The target is a metallo-beta-lactamase domain-containing protein from Pseudomonadota.

Target sequence: MPGQMILQIWDVQHGACTMLTHESENGEQGRLAMIDSGDNGLTGWKPSTYIKRQLRRNVLDYLFITNADLDHISDLNNLWREGISVSSFYRNCSVSPEVLRIIKEANGELTDDIERYLALHNDYVYPLDAPFDQNMGGITATTFFNPYPRFYDTNNLSLVVFFEFGPFKILFPGDLEEDGWLAMLEQPAFRDRLADTTVLVASHHGRTNGYCQRIFDYFEPQVVVISDKSIVHTTQKPQYQYAAADNGVLVSNTTRRRRCLTTRKDGWILFKVSETGEYTVTTEYDG

Starting minibinder: MILKLKKNGKEVEIEVDQDIDGTDVDVLHIFISKTGSLIIIDKDGKAYKIKMPKEEIEEVKKELE

Predicted starting complex, target first:
Amino acid sequence: MPGQMILQIWDVQHGACTMLTHESENGEQGRLAMIDSGDNGLTGWKPSTYIKRQLRRNVLDYLFITNADLDHISDLNNLWREGISVSSFYRNCSVSPEVLRIIKEANGELTDDIERYLALHNDYVYPLDAPFDQNMGGITATTFFNPYPRFYDTNNLSLVVFFEFGPFKILFPGDLEEDGWLAMLEQPAFRDRLADTTVLVASHHGRTNGYCQRIFDYFEPQVVVISDKSIVHTTQKPQYQYAAADNGVLVSNTTRRRRCLTTRKDGWILFKVSETGEYTVTTEYDG
Amino acid sequence: MILKLKKNGKEVEIEVDQDIDGTDVDVLHIFISKTGSLIIIDKDGKAYKIKMPKEEIEEVKKELE
Repeated sequence: MPGQMILQIWDVQHGACTMLTHESENGEQGRLAMIDSGDNGLTGWKPSTYIKRQLRRNVLDYLFITNADLDHISDLNNLWREGISVSSFYRNCSVSPEVLRIIKEANGELTDDIERYLALHNDYVYPLDAPFDQNMGGITATTFFNPYPRFYDTNNLSLVVFFEFGPFKILFPGDLEEDGWLAMLEQPAFRDRLADTTVLVASHHGRTNGYCQRIFDYFEPQVVVISDKSIVHTTQKPQYQYAAADNGVLVSNTTRRRRCLTTRKDGWILFKVSETGEYTVTTEYDG
Repeated sequence: MILKLKKNGKEVEIEVDQDIDGTDVDVLHIFISKTGSLIIIDKDGKAYKIKMPKEEIEEVKKELE
């Protein structure tokens, strides 16, 4: 088989955790990237345990943390306790560890996972020995963020990441709220990168304050993914379905075409992407 | 010591029992922590954590609105 991008969005309840690798045409798995390190508090599933025990890896090559909120880092301390080293750490570096500690403390949010995040943030220095774009089999990553101090809330300080493989492009916006989106849209480079985005991961688990209609002036996603749990609050799922392309995407393990997928109903969601940008989507459950 | 907080063309002085570097603060963000402290972020990104009674914090925020 030709080489492919393998991207799996895990069901971690109201959290976020995505794993990404390139598989060569010979079936060899390349470097491992992870976007956020939320765990599943309901089932006990943890990315650290999965990486260590099932993938049998001692190294996480690239860790992207979109924001230092508990639902995005709830397994971060256990990643360290399992002895998994992190080679490259991507975060909004415009906010210092000292300032972020003040902000998190002000919200009553100092936990072992926050302390681990602050340690990584403080200790990790540039330059990178193995840059992502040169070492992921043709997959590229482009990051954006709103700079501190314009925003001080961790949601609008989210690290926003585009991953591309050929013409396929997926956007992880973390927990950006509408004001954060509008500020990002002031950046011409961000607007240019939005064009032709294939898959949108809904900001802030699909909650109302993470919805920004203006971004859809720049692209029409083929499918939207919402990382959420059994509904306790309203999401903007109808609005995201309406923004996605009418035809949707075939979910290969089913007979259905979908415009929106949710981890609460579909379980983990797996994208396999060829270098031409053709892709398949499979889900853990038949939604 | 006395801090002068400036925001939106308004000024308020507060007395603090803390050793804070500087006396004039160009306030960009101001909010109350869950532990009852006043949090100030100035236009240069410097963060201040000031312990004071909650009622006084609310008055400061209101006067700088």

All structures and binding effects here are computed rather than measured, and may be mistaken.

The first mutant is S33G+K49L. In the starting binder, S33 rests against A106 on a target helix, and K49 forms a salt bridge with neighboring E105. The pair ranks better and becomes the baseline. L49 lies against target E105 and A106, while G33 only grazes A106 and N107. Binder I39 loses touch with target I102, but the loop after G33 engages: K34 gains a backbone hydrogen bond to target N107 and a salt bridge with E109, and T35 bonds backbone to backbone with A106. Glycine may let this loop settle closer, though either swap could be responsible.

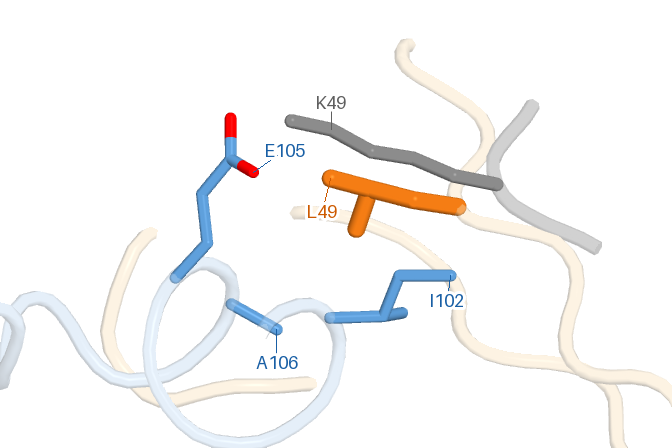
K49L beside target I102, E105 and A106, with the old side chain gray, the new one orange and target residues blue. Dashes in these pictures mark polar contacts in a single prediction; the text counts only contacts that most of the models share.

F31L+G45F changes two strand residues: F31 touches target Y152, and the G45 backbone hydrogen-bonds to target Y148. The result is a large predicted loss. Both interactions survive, and F45 adds contact with Y148 and P149, but binder H29 loses its hydrogen bond to the backbone of target R150. Moving the aromatic bulk may shift the sheet against this target loop.

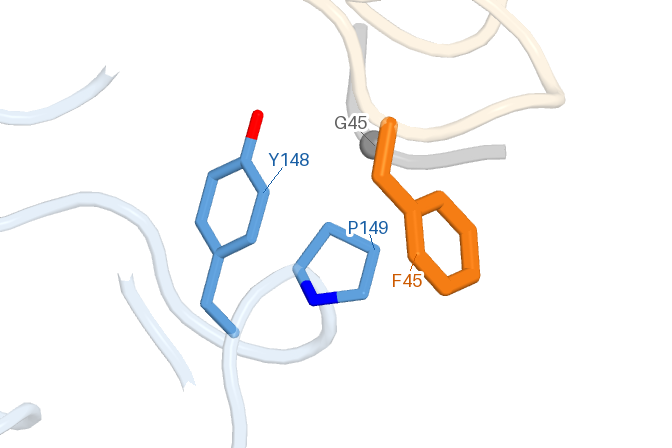
G45F with target Y148 and P149.

In L28F+A47K, the swaps replace a leucine against target P149 and an alanine against target V99 and I102. This ranks far worse, and no reliable bound arrangement emerges. With no new contacts to read, I can only suspect that a long, charged lysine suits that nonpolar patch poorly.

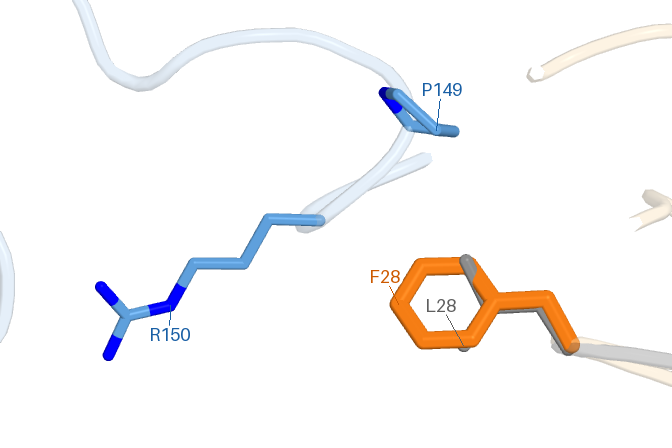
L28F laid onto the baseline pose, near target P149 and R150.

Next is I39V+V60A. Strand residue I39 contacts target A106, while V60, in the binder's helix, has no steady partner on the target. The predicted effect is positive, and both swaps are kept. V39 just brushes target I102 and A106, and A60 stays out of contact. A smaller side chain may fit more comfortably against the target helix, but the contacts offer no clear explanation.

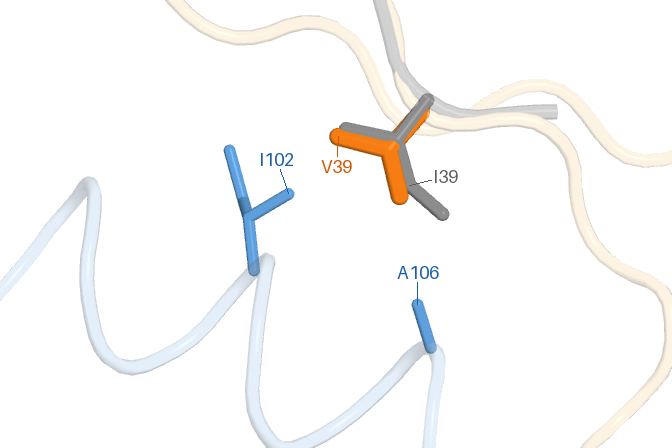
I39V with target I102 and A106.

T35Y+I41F alters both ends of the site. Loop residue T35 touches target A106 and N107, hydrogen-bonding to the A106 backbone through its own backbone and its hydroxyl, and I41 sits against target Y148 and Y152. The mutant is a much poorer predicted binder. F41 keeps both tyrosines and reaches target I103. Y35 touches N107 and G108, but its bonds to A106 are gone, as is the salt bridge from binder K34 to target E109. The disturbed loop looks like the more probable cause.

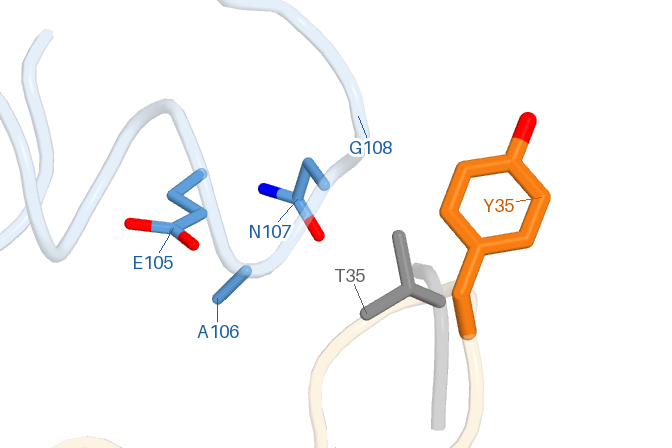
T35Y with target E105, A106, N107 and G108.

With L28K+G33Y+K51G, the outgoing residues are the leucine on target P149, the glycine skimming A106 and N107, and a loop lysine salt-bridged to E105. Together the swaps are predicted to impair binding severely, and the binder cannot be placed with confidence. Tyrosine may crowd the target helix, and glycine cannot replace the salt bridge, but the individual effects are unresolved.

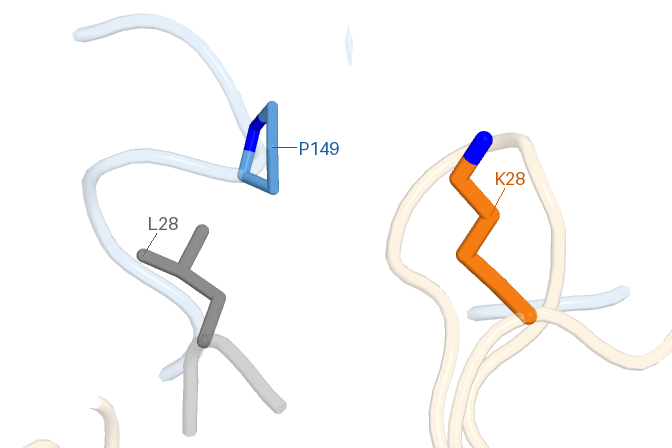
L28K overlaid on the baseline pose, beside target P149.

L28I+H29E+I41K concerns the side facing the target loop. L28 touches target P149, H29 hydrogen-bonds to the P149 and R150 backbones and leans on Y152, and I41 meets Y148 and Y152. It ranks far below the baseline, without a dependable model of the complex. Glutamate normally cannot donate hydrogen bonds as histidine does, and lysine would put a charge on a hydrophobic contact, so either could plausibly do the damage.

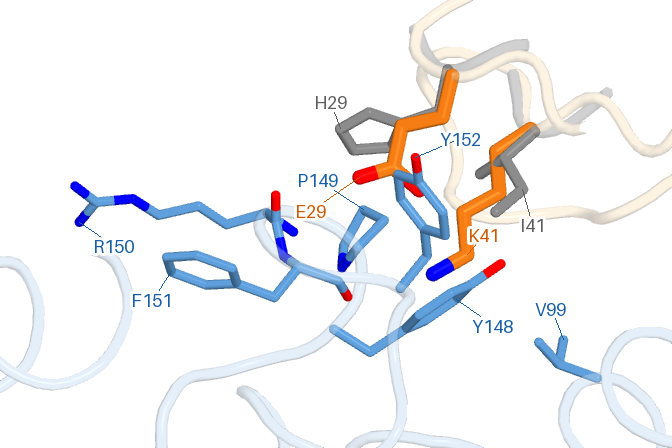
H29E and I41K laid onto the baseline pose, with target V99 and Y148 through Y152.

T35Y+L49I replaces the threonine bonded to target A106 and the leucine lying against E105 and A106. The predicted effect is strongly negative. I49 retains those neighbors and adds target I102. Y35 again trades its A106 hydrogen bonds for contact with N107 and G108, and binder K34 again loses target E109. Seeing the same pattern alongside a different swap strengthens the case against tyrosine here.

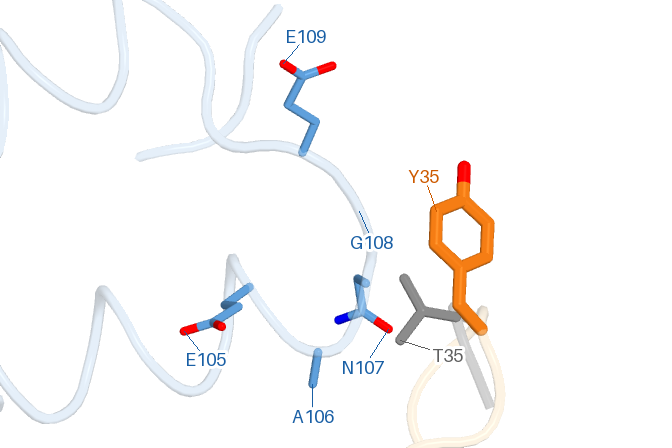
T35Y with target residues E105 through E109.

In F31M+V39L+A47L, the original side chains touch target Y152 (F31), graze I102 and A106 (V39), and nestle against V99 and I102 (A47). This is a far poorer predicted binder. M31 still meets Y152, L39 only skims the target helix, and L47 touches I102 and I103 but not V99. Binder L49 also loses target E105 and A106, which suggests that the added bulk pushes the sheet out of position.

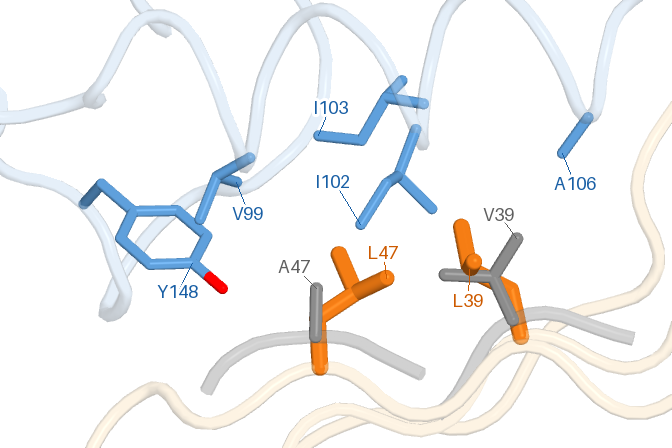
A47L and V39L with target V99, I102, I103, A106 and Y148.

G22A+K61V changes a loop glycine and a helix lysine, neither in steady contact with the target. The ranking is essentially unchanged, so the baseline stays. The new residues make no lasting contact either, which probably explains the indifference.

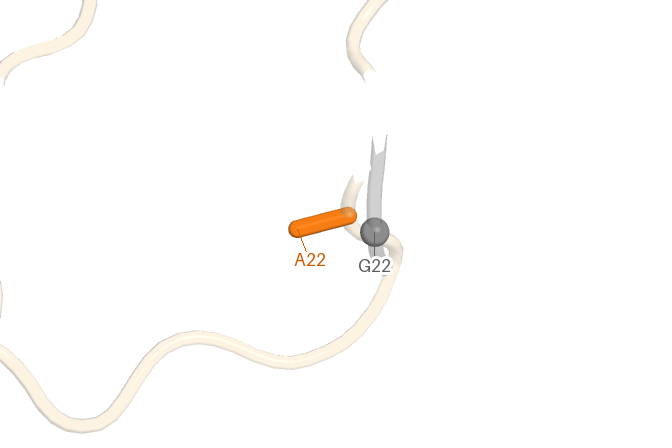
G22A, with no target residue close enough to draw.

K54L+E59R likewise swaps a loop residue and a helix residue that lack regular target partners. There is no appreciable predicted gain or loss, and the pair is not kept. L54 and R59 remain off the interface, where the altered charges seem to matter little.

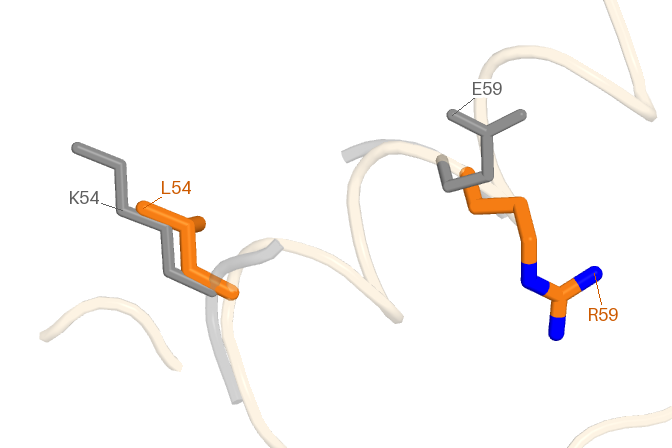
K54L and E59R, with no target residue near enough to show.

F31W+T35F enlarges the ring against target Y152 and replaces the threonine bonded to target A106. It ranks worse. W31 keeps Y152, though binder H29 loses its bond to target R150. F35 behaves as tyrosine does, touching N107 and G108 while the A106 bonds and binder K34's salt bridge disappear. An aromatic ring at 35 appears to disrupt the loop with or without a hydroxyl.

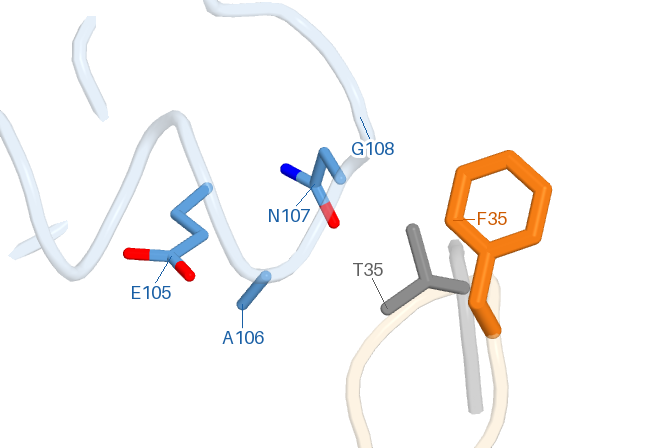
T35F with target E105, A106, N107 and G108.

T35R+I41L+G45F takes on the same threonine at target A106, the isoleucine against Y148 and Y152, and the glycine bonded to Y148. A large predicted loss follows. R35 preserves the backbone-to-backbone bond with A106 but lacks the one from the hydroxyl, and L41 keeps both tyrosines. F45 touches target Y148 and P149 without the hydrogen bond. Binder H29 loses target R150 in both G45F mutants, so a ring at 45 may be levering that loop away.

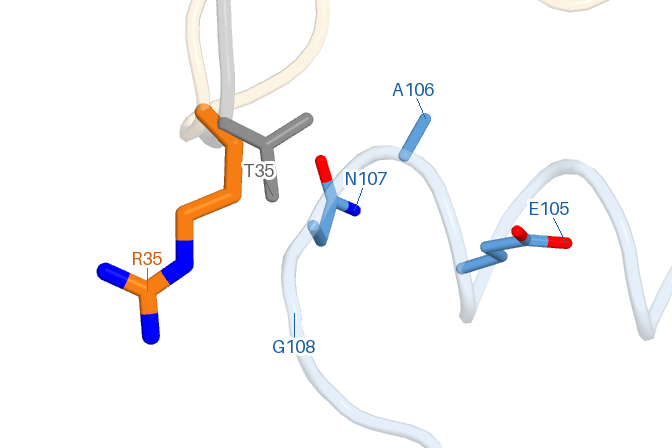
T35R with target E105, A106, N107 and G108.

For A47V+L49Y, both positions face the target helix, A47 at V99 and I102, and L49 at E105 and A106. The mutant ranks far worse and yields no trustworthy placement. Crowding is a reasonable guess, since lysine, leucine and valine at 47 all accompany large predicted losses, although none is tested alone.

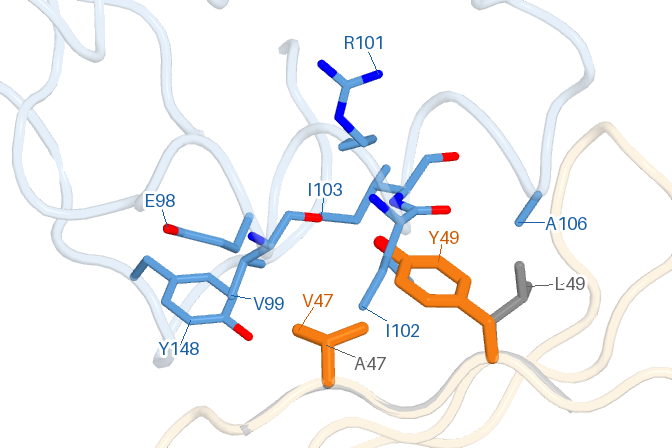
A47V and L49Y overlaid on the baseline pose, with target residues including V99, I102, I103 and A106.

G33H+K34L+V39Y replaces two small residues that lightly touch the target helix, plus K34, which hydrogen-bonds through its backbone to target A106 and N107 and pairs with E109. The swaps are predicted to impair binding greatly, and the bound geometry is left uncertain. Leucine cannot form the salt bridge, and rings at 33 and 39 probably need more room than the helix allows.

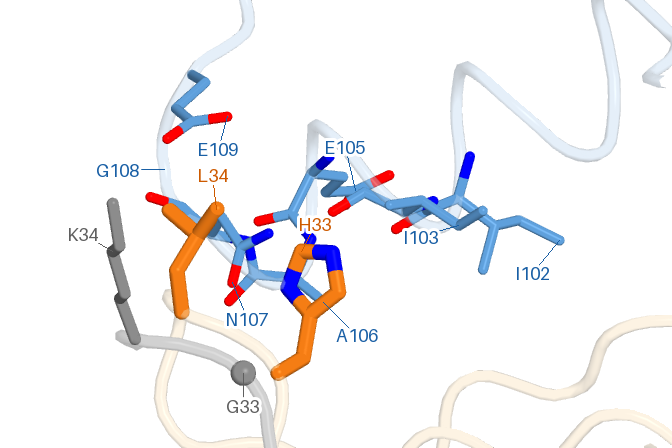
K34L and G33H laid onto the baseline pose, with target I102, I103 and E105 through E109.

L28F+L49P exchanges the leucine on target P149 and the one on E105 and A106. The predicted effect is negative. F28 touches P149 and R150, while P49 reaches only I102. New contacts from binder F31, S37 and V39 to target I103, I102 or A106 do not compensate. Proline gives up leucine's contacts and may distort its strand. Since F28 is compatible with a defined complex here, A47K looks the likelier culprit in L28F+A47K.

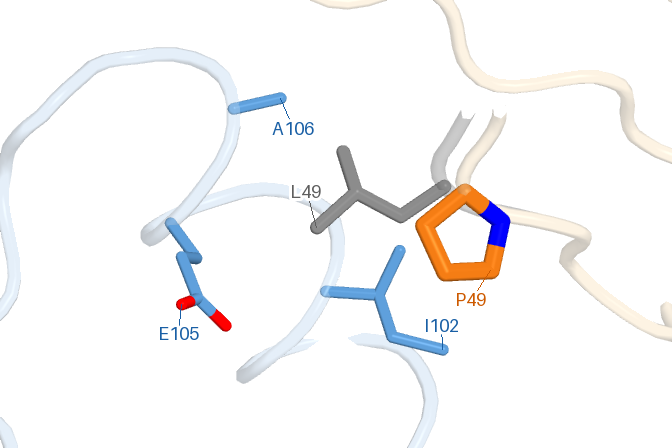
L49P with target I102, E105 and A106.

G22A+E58K+K61V changes one loop and two helix residues, none with a steady target contact. It is a better predicted binder, and all three swaps join the baseline. The new side chains stay off the interface, yet binder S37 now sits against target A106, and V39 and L49 against I102. Because G22A+K61V alone is neutral, E58K appears to make the difference, at least in their company. The contacts do not reveal how it acts from a distance.

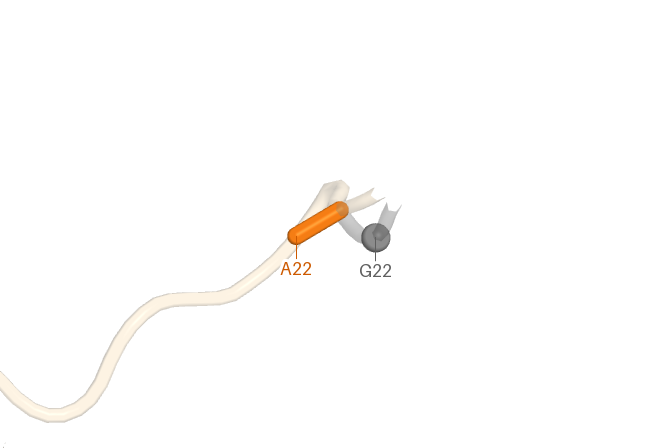
G22A, with no target residue within drawing range.

That makes S33G+K49L+I39V+V60A+G22A+E58K+K61V the best design overall. It ranks far better than the start, and its interface is confidently predicted.

Final sequence: MILKLKKNGKEVEIEVDQDIDATDVDVLHIFIGKTGSLVIIDKDGKAYLIKMPKEEIKEAVKELE

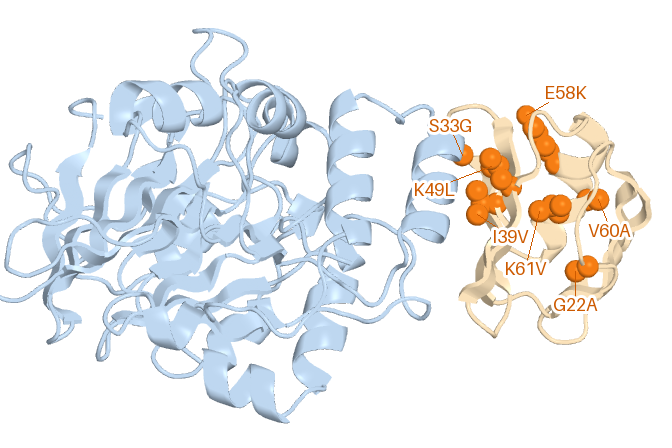
The final complex, with the target pale blue, the binder pale orange and side chains that differ from the start as orange spheres.

For this target, the predictions favor a binder sheet that fits closely against both the V99 to N107 helix and the Y148 to Y152 loop. At the target loop, that means binder H29 for hydrogen bonds to the backbone, hydrophobic L28, F31 and I41 against the proline and tyrosines, and G45 with its backbone bonded to target Y148. Along the target helix, they favor small binder residues (G33, S37, V39 and A47), with L49 covering target I102, E105 and A106. Binder K34 and T35 hold the end of that helix through hydrogen bonds, while K34 and K51 offer positive charges to target E109 and E105.

The predictions disfavor aromatics at binder position 35, extra bulk at 33, 39, 45 and 47, new charges facing the nonpolar patches or the target loop, and proline at 49. These warnings are inferred from combined swaps, but they point the same way: a snug fit with intact hydrogen bonds tends to rank better than larger side chains that merely touch more of the target.